# A nanobody interface with a DUF2442 domain

## The surface under the nanobody

The nanobody covers a surface built from short strands, where acidic side chains border a hydrophobic patch and helices contribute further nonpolar residues. The target is a DUF2442 domain-containing protein from the Terrabacteria group. All structures and binding effects described here are predicted by computation, and none is an experimental result.

Target sequence: MSSSIVHHPNSPPKATSARVSDEHLVVVLADGRELTVPLAWFDWLASAAPAQRVDLEIVEGGHGIWWPSLDDGLSVAGLMGVSEGD

Starting nanobody: QVKLQQSGGGLVQPGGSLRLSCAASESVSNIYSTGWYRQAPGNQRELVATILGSGRIDYADSVKGRFTISRDNAKNTVYLQMNNLEPGDTAVYYCNLALFRNIYQFHRYWGQGTQVTVSS

Modelled complex:
Amino acid sequence: MSSSIVHHPNSPPKATSARVSDEHLVVVLADGRELTVPLAWFDWLASAAPAQRVDLEIVEGGHGIWWPSLDDGLSVAGLMGVSEGD
Amino acid sequence: QVKLQQSGGGLVQPGGSLRLSCAASESVSNIYSTGWYRQAPGNQRELVATILGSGRIDYADSVKGRFTISRDNAKNTVYLQMNNLEPGDTAVYYCNLALFRNIYQFHRYWGQGTQVTVSS
Repeated sequence: MSSSIVHHPNSPPKATSARVSDEHLVVVLADGRELTVPLAWFDWLASAAPAQRVDLEIVEGGHGIWWPSLDDGLSVAGLMGVSEGD
Repeated sequence: QVKLQQSGGGLVQPGGSLRLSCAASESVSNIYSTGWYRQAPGNQRELVATILGSGRIDYADSVKGRFTISRDNAKNTVYLQMNNLEPGDTAVYYCNLALFRNIYQFHRYWGQGTQVTVSS
């Protein structure tokens, strides 16, 4: 494990912001990447009113995205398909 | 529906210590995160410390080295040990438990809040 000169941490990247369009969720990550996923992946989010979808906040120190008016959120690590470090 | 019962808190002098507890009403196995937030009058609620389901722990910069979060899985209870308290730590402290609904989606539950006052 520790024998490599370059060791990339397995920690999930943190989100710094996110935005929602009619069709996509875009998550801006602290490492400079943007993650774009279809809203259609999440029925509860896709079926919400547009004003509810855009009313989001970054939570859990960057590990989650929360929609107060929908009373639910999405895991950033889950969106990226990575473990949160068992 | 999961309910969170907080205990601890109170009035302490600067430099003092308190331990907060937050017990879930039932056993849970699908934890996304659990932790503590705080809110001072006129401010937004802010993260203090969190434990992710993975076991990873994050602290707000303002409390690092002074606060320690831990969880007793057998008791479904999360703790916040607060040492070397400062007047700036005065706030209502809320425990949080976030549970997965599925592999992406989580829902949050909140404790009732407990006042921590550090006298100036």

Numbering runs sequentially along each chain and follows no antibody scheme. In the starting model, the binder's CDR3 pairs its backbone with the target strand at Gly73 and Ser75, while its side chains reach the target's Phe42, Trp44, Trp66, Asp71 and Asp72. CDR1 faces target Glu60, and CDR2 lies near target His63 and Glu84. Every change is made in the binder, and each trial is built on and compared with the best design so far.

## CDR3 along the target strand

Trial 1 makes Q105R+H107K in CDR3, and predicted affinity is lower. Gln105 hydrogen-bonds to target Trp44 and Asp72, and His107 to target Asp71 and Asp72. Their replacements form salt bridges with this acidic patch, but the bond to Trp44 disappears, as do more distant bonds to target Glu60 and Glu84. These losses may outweigh the added charge pairing.

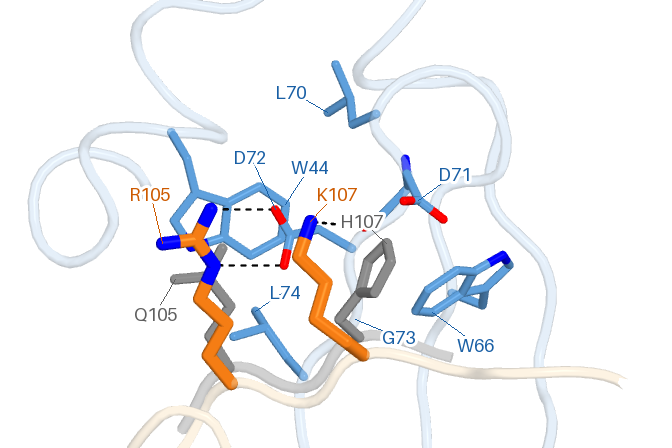
Q105R+H107K beside target Trp44, Asp71 and Asp72, with old side chains in gray, new ones in orange and target residues in blue. Here and below, any dashes link polar atoms that lie close in one sampled model; the description keeps to bonds found in a majority of the models.

With Y104L+H107K in trial 2, the modelled interface deteriorates. Tyr104 rests against target Phe42, Gly78 and Leu79, whereas the smaller leucine no longer reaches Leu79. Lys107 forms a salt bridge with target Asp71 but gives up the histidine's hydrogen bonds. Either change could be responsible.

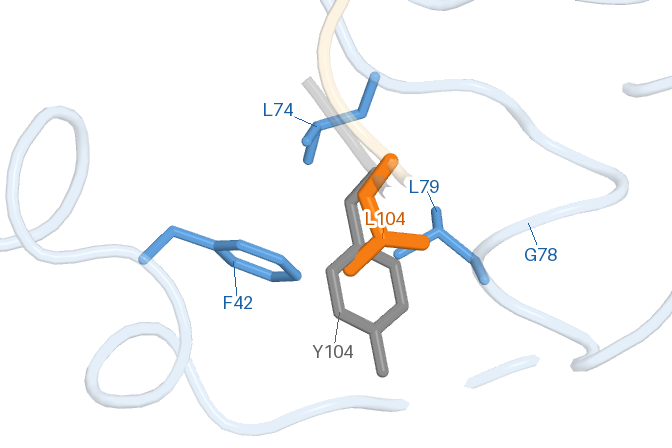
Y104L beside target Phe42, Gly78 and Leu79.

Trial 3, D58E+F106L, comes out far behind in the prediction. In CDR2, Glu58 keeps the aspartate's bond to target His63 and adds a salt bridge to target Lys14. Leu106 preserves the backbone pairing with target Gly73 but loses the phenylalanine's contact with Gly64 and Trp66. A branched side chain probably covers this broad patch less well than a flat ring.

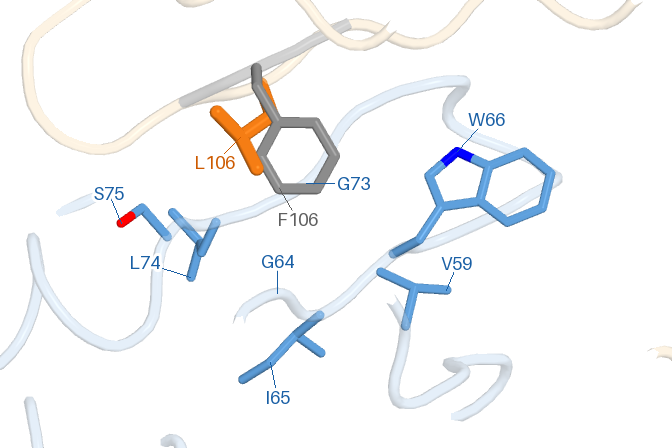
F106L among target Gly64, Trp66, Gly73 and Leu74.

R101Q+F106A, in trial 4, is expected to reduce affinity sharply. The changes remove both the charge that pairs with target Asp72 and the ring that lies against target Trp66. The model cannot place this binder reliably, so its new contacts are unknown.

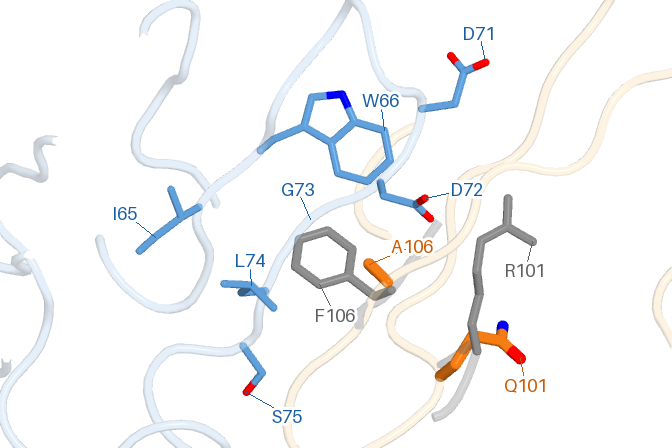
R101Q+F106A near target Trp66, Asp72 and Leu74.

Trial 5 combines F100I+Y104F and is far inferior by the score. Isoleucine replaces the ring touching target Ser75, and position 104 loses its hydroxyl. Although both changes look conservative, the binding geometry becomes uncertain, and the cost cannot be assigned to either.

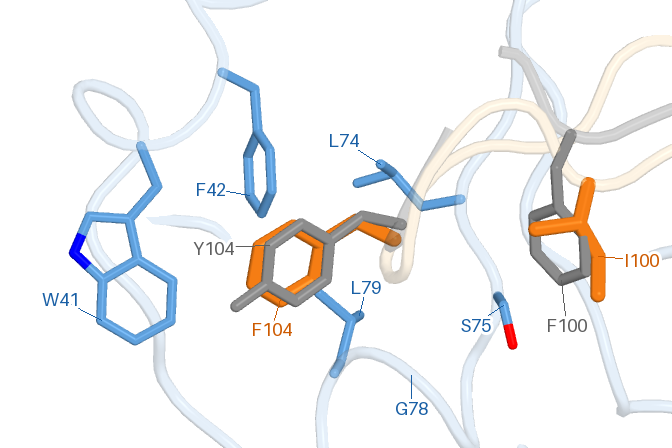
F100I+Y104F near target Phe42, Ser75 and Leu79.

For R101I+Y104F in trial 6, predicted affinity is much lower. Ile101 only grazes target Asp72, where arginine forms a salt bridge, while Phe104 retains the tyrosine's contacts. The missing charge is the visible explanation, although a role for the hydroxyl cannot be excluded.

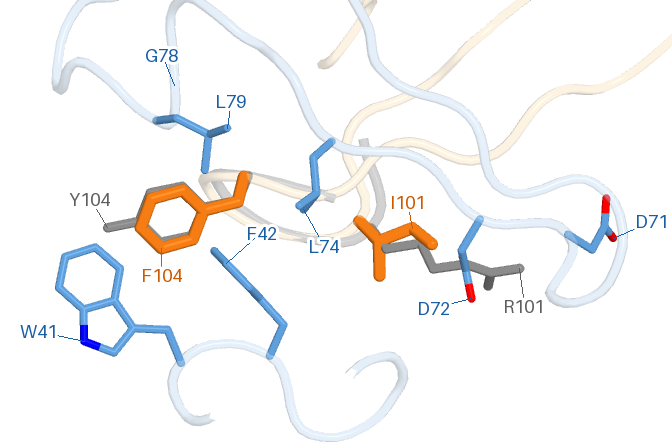
R101I+Y104F with target Asp72, Phe42 and Leu79.

## CDR1 and the region around target Glu60

Trial 7 introduces Y32F+Q105R, and the modelled interface improves. In CDR1, Tyr32 hydrogen-bonds to the target backbone at His63 and Gly64. Phe32 instead lies against those residues, still touching target Glu60 and Ser75. Arg105 makes a salt bridge with target Asp72, and binder Asn96 gains a bond to Glu60 as Tyr37 and Thr50 lose theirs to its side chain. A plain ring may suit this site by avoiding the cost of stripping water from a hydroxyl, but the changes are not separated. Both are carried forward.

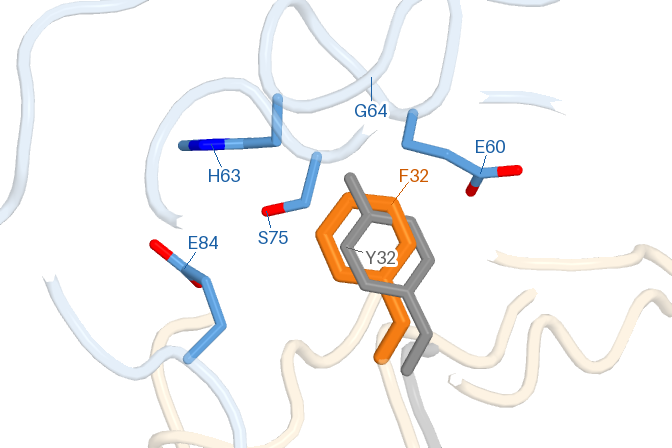
Y32F beside target Glu60, His63, Gly64 and Ser75.

In trial 8, F32Y+R108V comes out behind in the prediction. The restored tyrosine trades packing for its former bonds to the target backbone. Val108 in CDR3 still touches target Trp66 and gains a backbone bond to Asp71, but lacks the arginine's contact with Val59 and salt bridge to Glu60. Arginine probably fits because it offers both a long nonpolar stem and a charged tip.

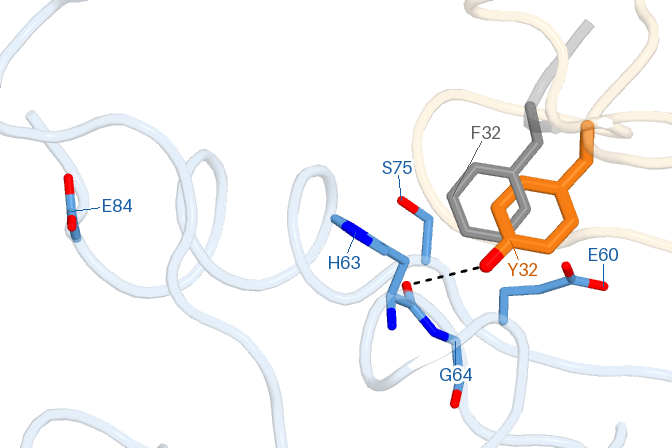
F32Y with target Glu60, His63 and Gly64.

## CDR2 and the patch at target Trp66

Predicted affinity falls steeply with S54T+F106L in trial 9. Thr54 touches target Glu84 and Gly85 but loses the serine's backbone bond to Glu84. Leu106 again fails to reach target Gly64 and Trp66, and also leaves Val59. The recurrence with a different partner change points toward the missing ring.

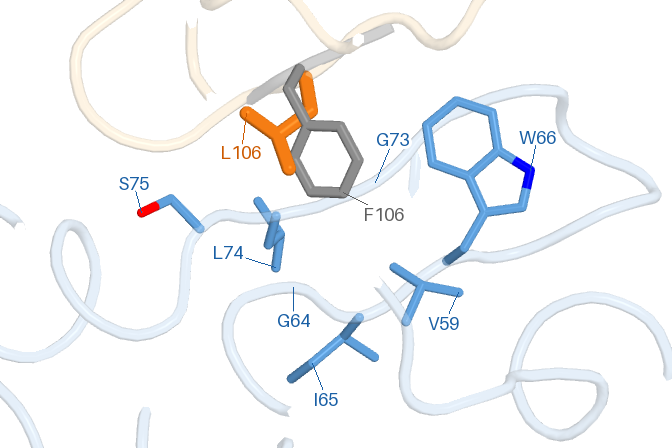
F106L near target Val59, Gly64 and Trp66.

Trial 10 tests R101L+F106L, and the modelled interface deteriorates severely. No dependable binding arrangement emerges. As in trial 4, the binder loses both a positive charge facing target Asp72 and its aromatic cover for the Trp66 patch, and leucines appear unable to compensate.

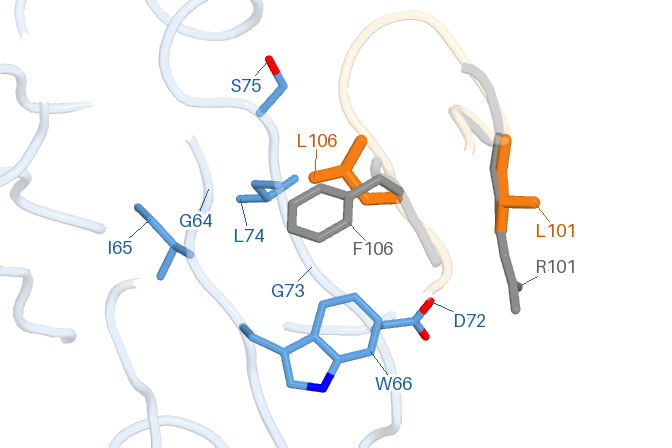
R101L+F106L near target Trp66, Asp72 and Leu74.

L52F+R101K+F106Y, in trial 11, is inferior by the score. Phe52 touches target His63 and Glu84 as leucine does, and Lys101 preserves the salt bridge to target Asp72. Tyr106 keeps most of the ring's contacts but misses target Val59, while binder Asp58 loses a salt bridge to target Lys14. With so much retained, the contacts identify no clear cause.

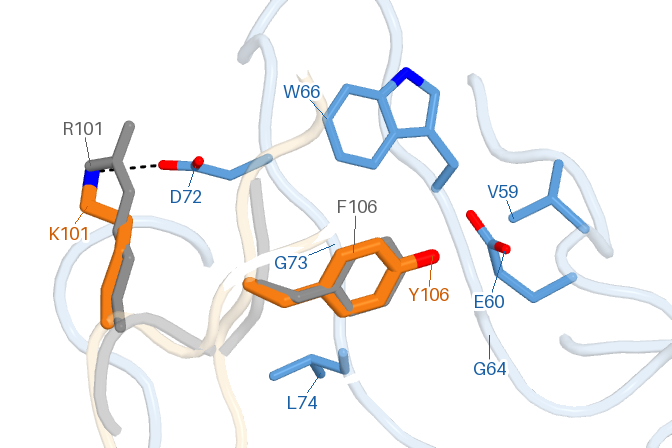
R101K+F106Y with target Val59, Trp66 and Asp72.

Trial 12 makes F32R+L52H+S54N, which is expected to reduce affinity greatly. Arg32 forms salt bridges with target Glu60 and Glu84 but loses the ring's packing against His63 and Gly64. His52 makes no stable contact, and Asn54 loses the backbone bond to Glu84. The new charge pairs seem a poor exchange for close packing across CDR1 and CDR2.

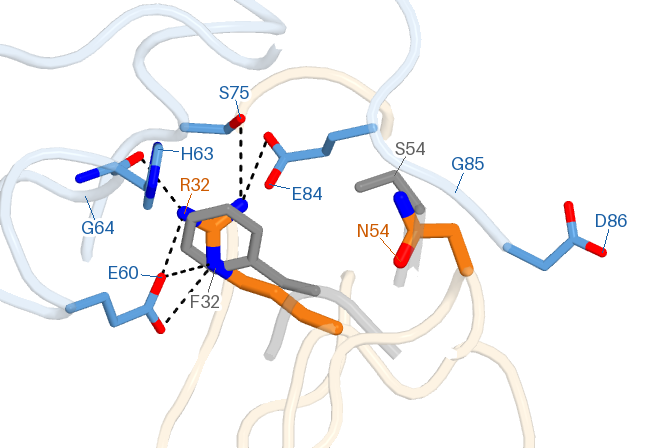
F32R+S54N near target Glu60, His63 and Glu84.

## CDR2 and the target's N-terminal loop

With G53N+R56E in trial 13, predicted affinity is essentially unchanged. Asn53 rests on target Glu84, which glycine only brushes. Arg56 sits near the similarly charged target Lys14, whereas Glu56 forms a salt bridge with it and bonds to His63. Losses elsewhere, including binder Asn96's bond to target Glu60, may offset these gains. Neither change is kept.

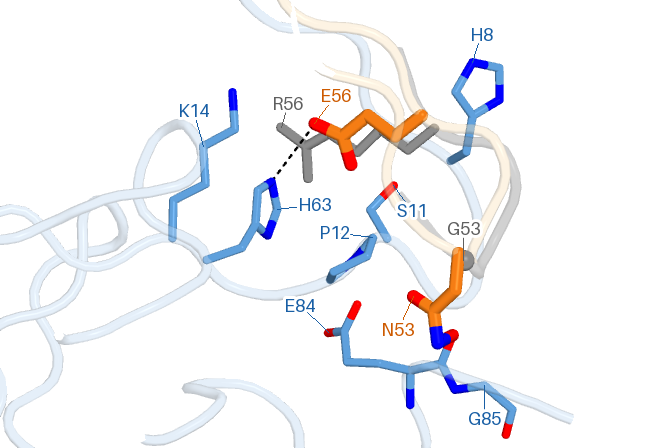
G53N+R56E beside target Lys14, His63 and Glu84.

The modelled interface deteriorates in trial 14, L52K+R56Y+R101Y. Lys52 bonds to the target backbone at Glu60 but leaves Glu84. Tyr56 removes the repulsion from target Lys14 and lies against Ser11 and Pro12. Tyr101 offers target Asp72 a hydrogen bond in place of a salt bridge, which may be part of the cost.

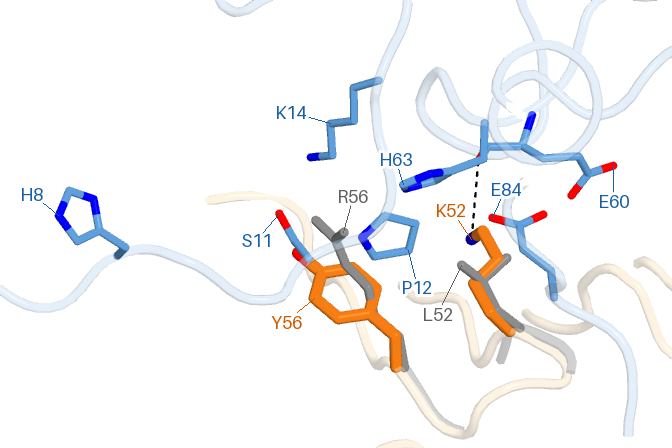
L52K+R56Y near target Pro12, Lys14 and Glu60.

Trial 15, R56T+H107K, comes out ahead in the prediction. Thr56 removes the positive charge near target Lys14 and settles against Pro12, which binder Leu52 now also touches. Lys107 keeps the histidine's bond to the backbone of target Asp71 and adds a salt bridge. Both changes suit the local charges and are carried forward, although trials 1, 2, 13 and 14 show that neither this lysine nor removal of Arg56 guarantees a gain.

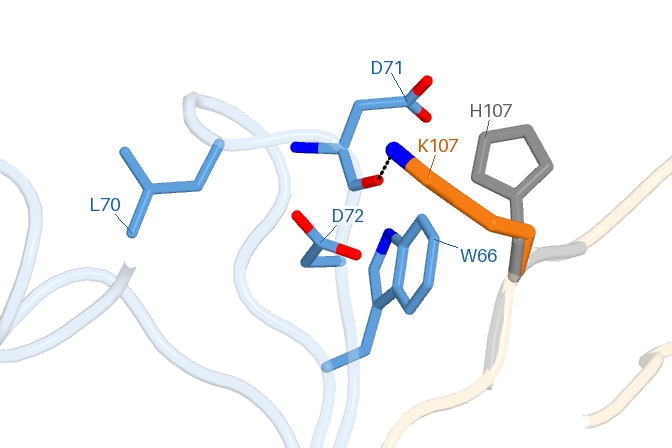
H107K beside target Asp71 and Asp72.

## Contacts at target Trp44 and Glu60

R105S+F106L, in trial 16, is far inferior by the score. Ser105 hydrogen-bonds to target Trp44 but gives up the arginine's packing there and its salt bridge to Asp72. Leu106 once more loses target Gly64 and Trp66. Shrinking these neighbouring side chains probably leaves too much of the target uncovered.

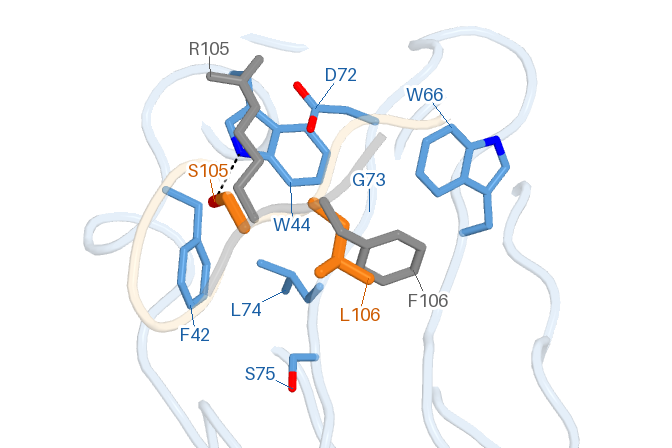
R105S+F106L with target Trp44, Trp66 and Asp72.

Trial 17 makes F32Y+R105N, and predicted affinity is much lower. Tyr32 regains its bonds to the target backbone but stops packing against Gly64. Asn105 touches target Trp44 and bonds to Asp72 and Gly73, yet loses the salt bridge and packing at Asp72. CDR2 also loses contact with target Pro12, suggesting that the effects spread beyond the changed positions.

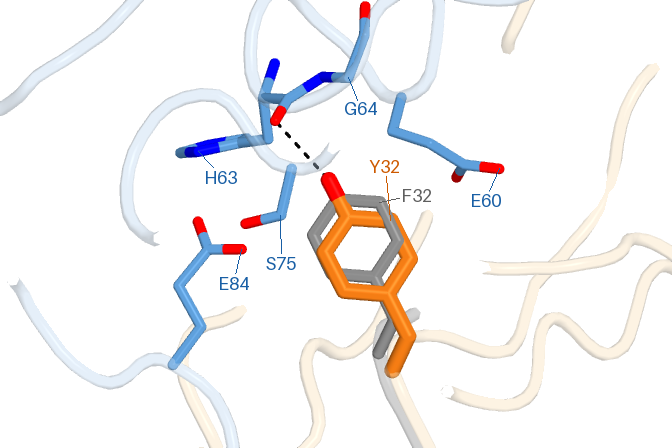
F32Y among target Glu60, His63, Gly64 and Ser75.

In trial 18, S33A+S54G+R105Q is expected to enhance affinity. Ala33 stays against target Glu60 without the serine's hydrogen bond. Gly54 forms a backbone bond with target Glu84, perhaps through greater flexibility, whereas Ser54 by now only skims target Pro12. Gln105 keeps the arginine's packing on target Trp44 and Asp72, with a hydrogen bond replacing the salt bridge. Reach may therefore matter more than charge at 105, although no change is isolated. All three are kept.

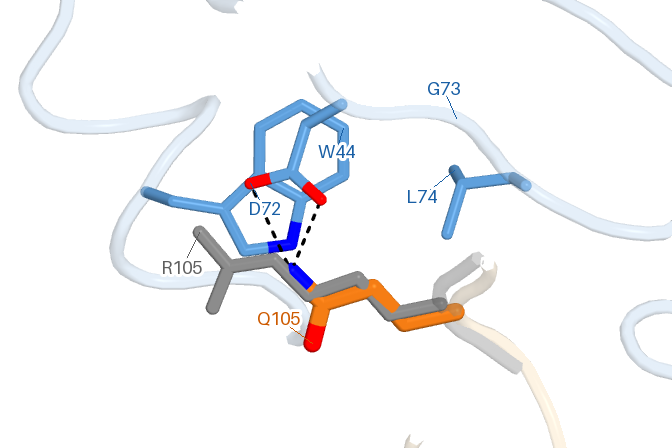
R105Q beside target Trp44 and Asp72.

## The complete interface

The design from trial 18 is the best overall. It comes out far ahead of the starting nanobody in the prediction, and its interface is modelled with confidence. It carries Y32F+S33A+S54G+R56T+H107K, with position 105 back at its original glutamine.

Final nanobody: QVKLQQSGGGLVQPGGSLRLSCAASESVSNIFATGWYRQAPGNQRELVATILGGGTIDYADSVKGRFTISRDNAKNTVYLQMNNLEPGDTAVYYCNLALFRNIYQFKRYWGQGTQVTVSS

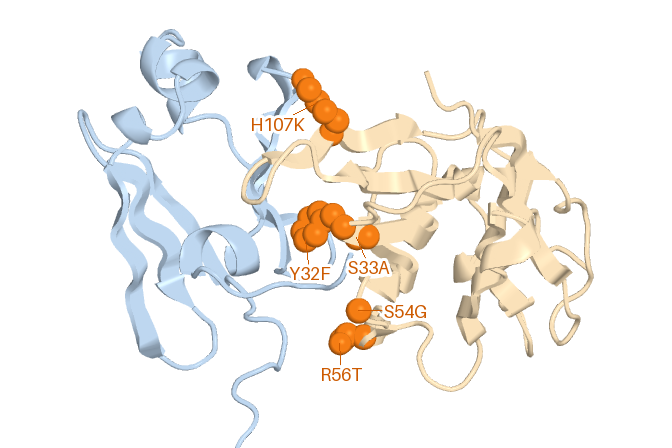
The whole final complex, with the target in pale blue, the binder in pale orange and side chains that differ from the start as orange spheres.

Because every trial combines changes, preferences at single positions remain inferences. The predictions favor a CDR3 that pairs its backbone with target Gly73 and Ser75, placing Phe106 across the Trp66 patch and Tyr104 against Phe42 and Leu79. Every design with a smaller residue at 106 falls far behind. Position 105 appears to need a long polar side chain spanning target Trp44 and Asp72. Lys107 suits the acidic patch in the later designs, and Arg108 complements target Val59 and Glu60. Arg101 is also worth retaining, since every design replacing it falls behind, although it shows no steady contact in the final model.

Outside CDR3, the predictions favor phenylalanine at 32 against target His63 and Gly64, small residues at 33 and 54, and leucine at 52 with threonine at 56 against target Pro12. Binder Asp58 pairs with target Lys14, while Tyr37 and Asn96 supply hydrogen bonds to target Glu60. The patterns to avoid are shrinking the CDR3 aromatic residues, shortening position 105, and adding salt bridges at the expense of close packing.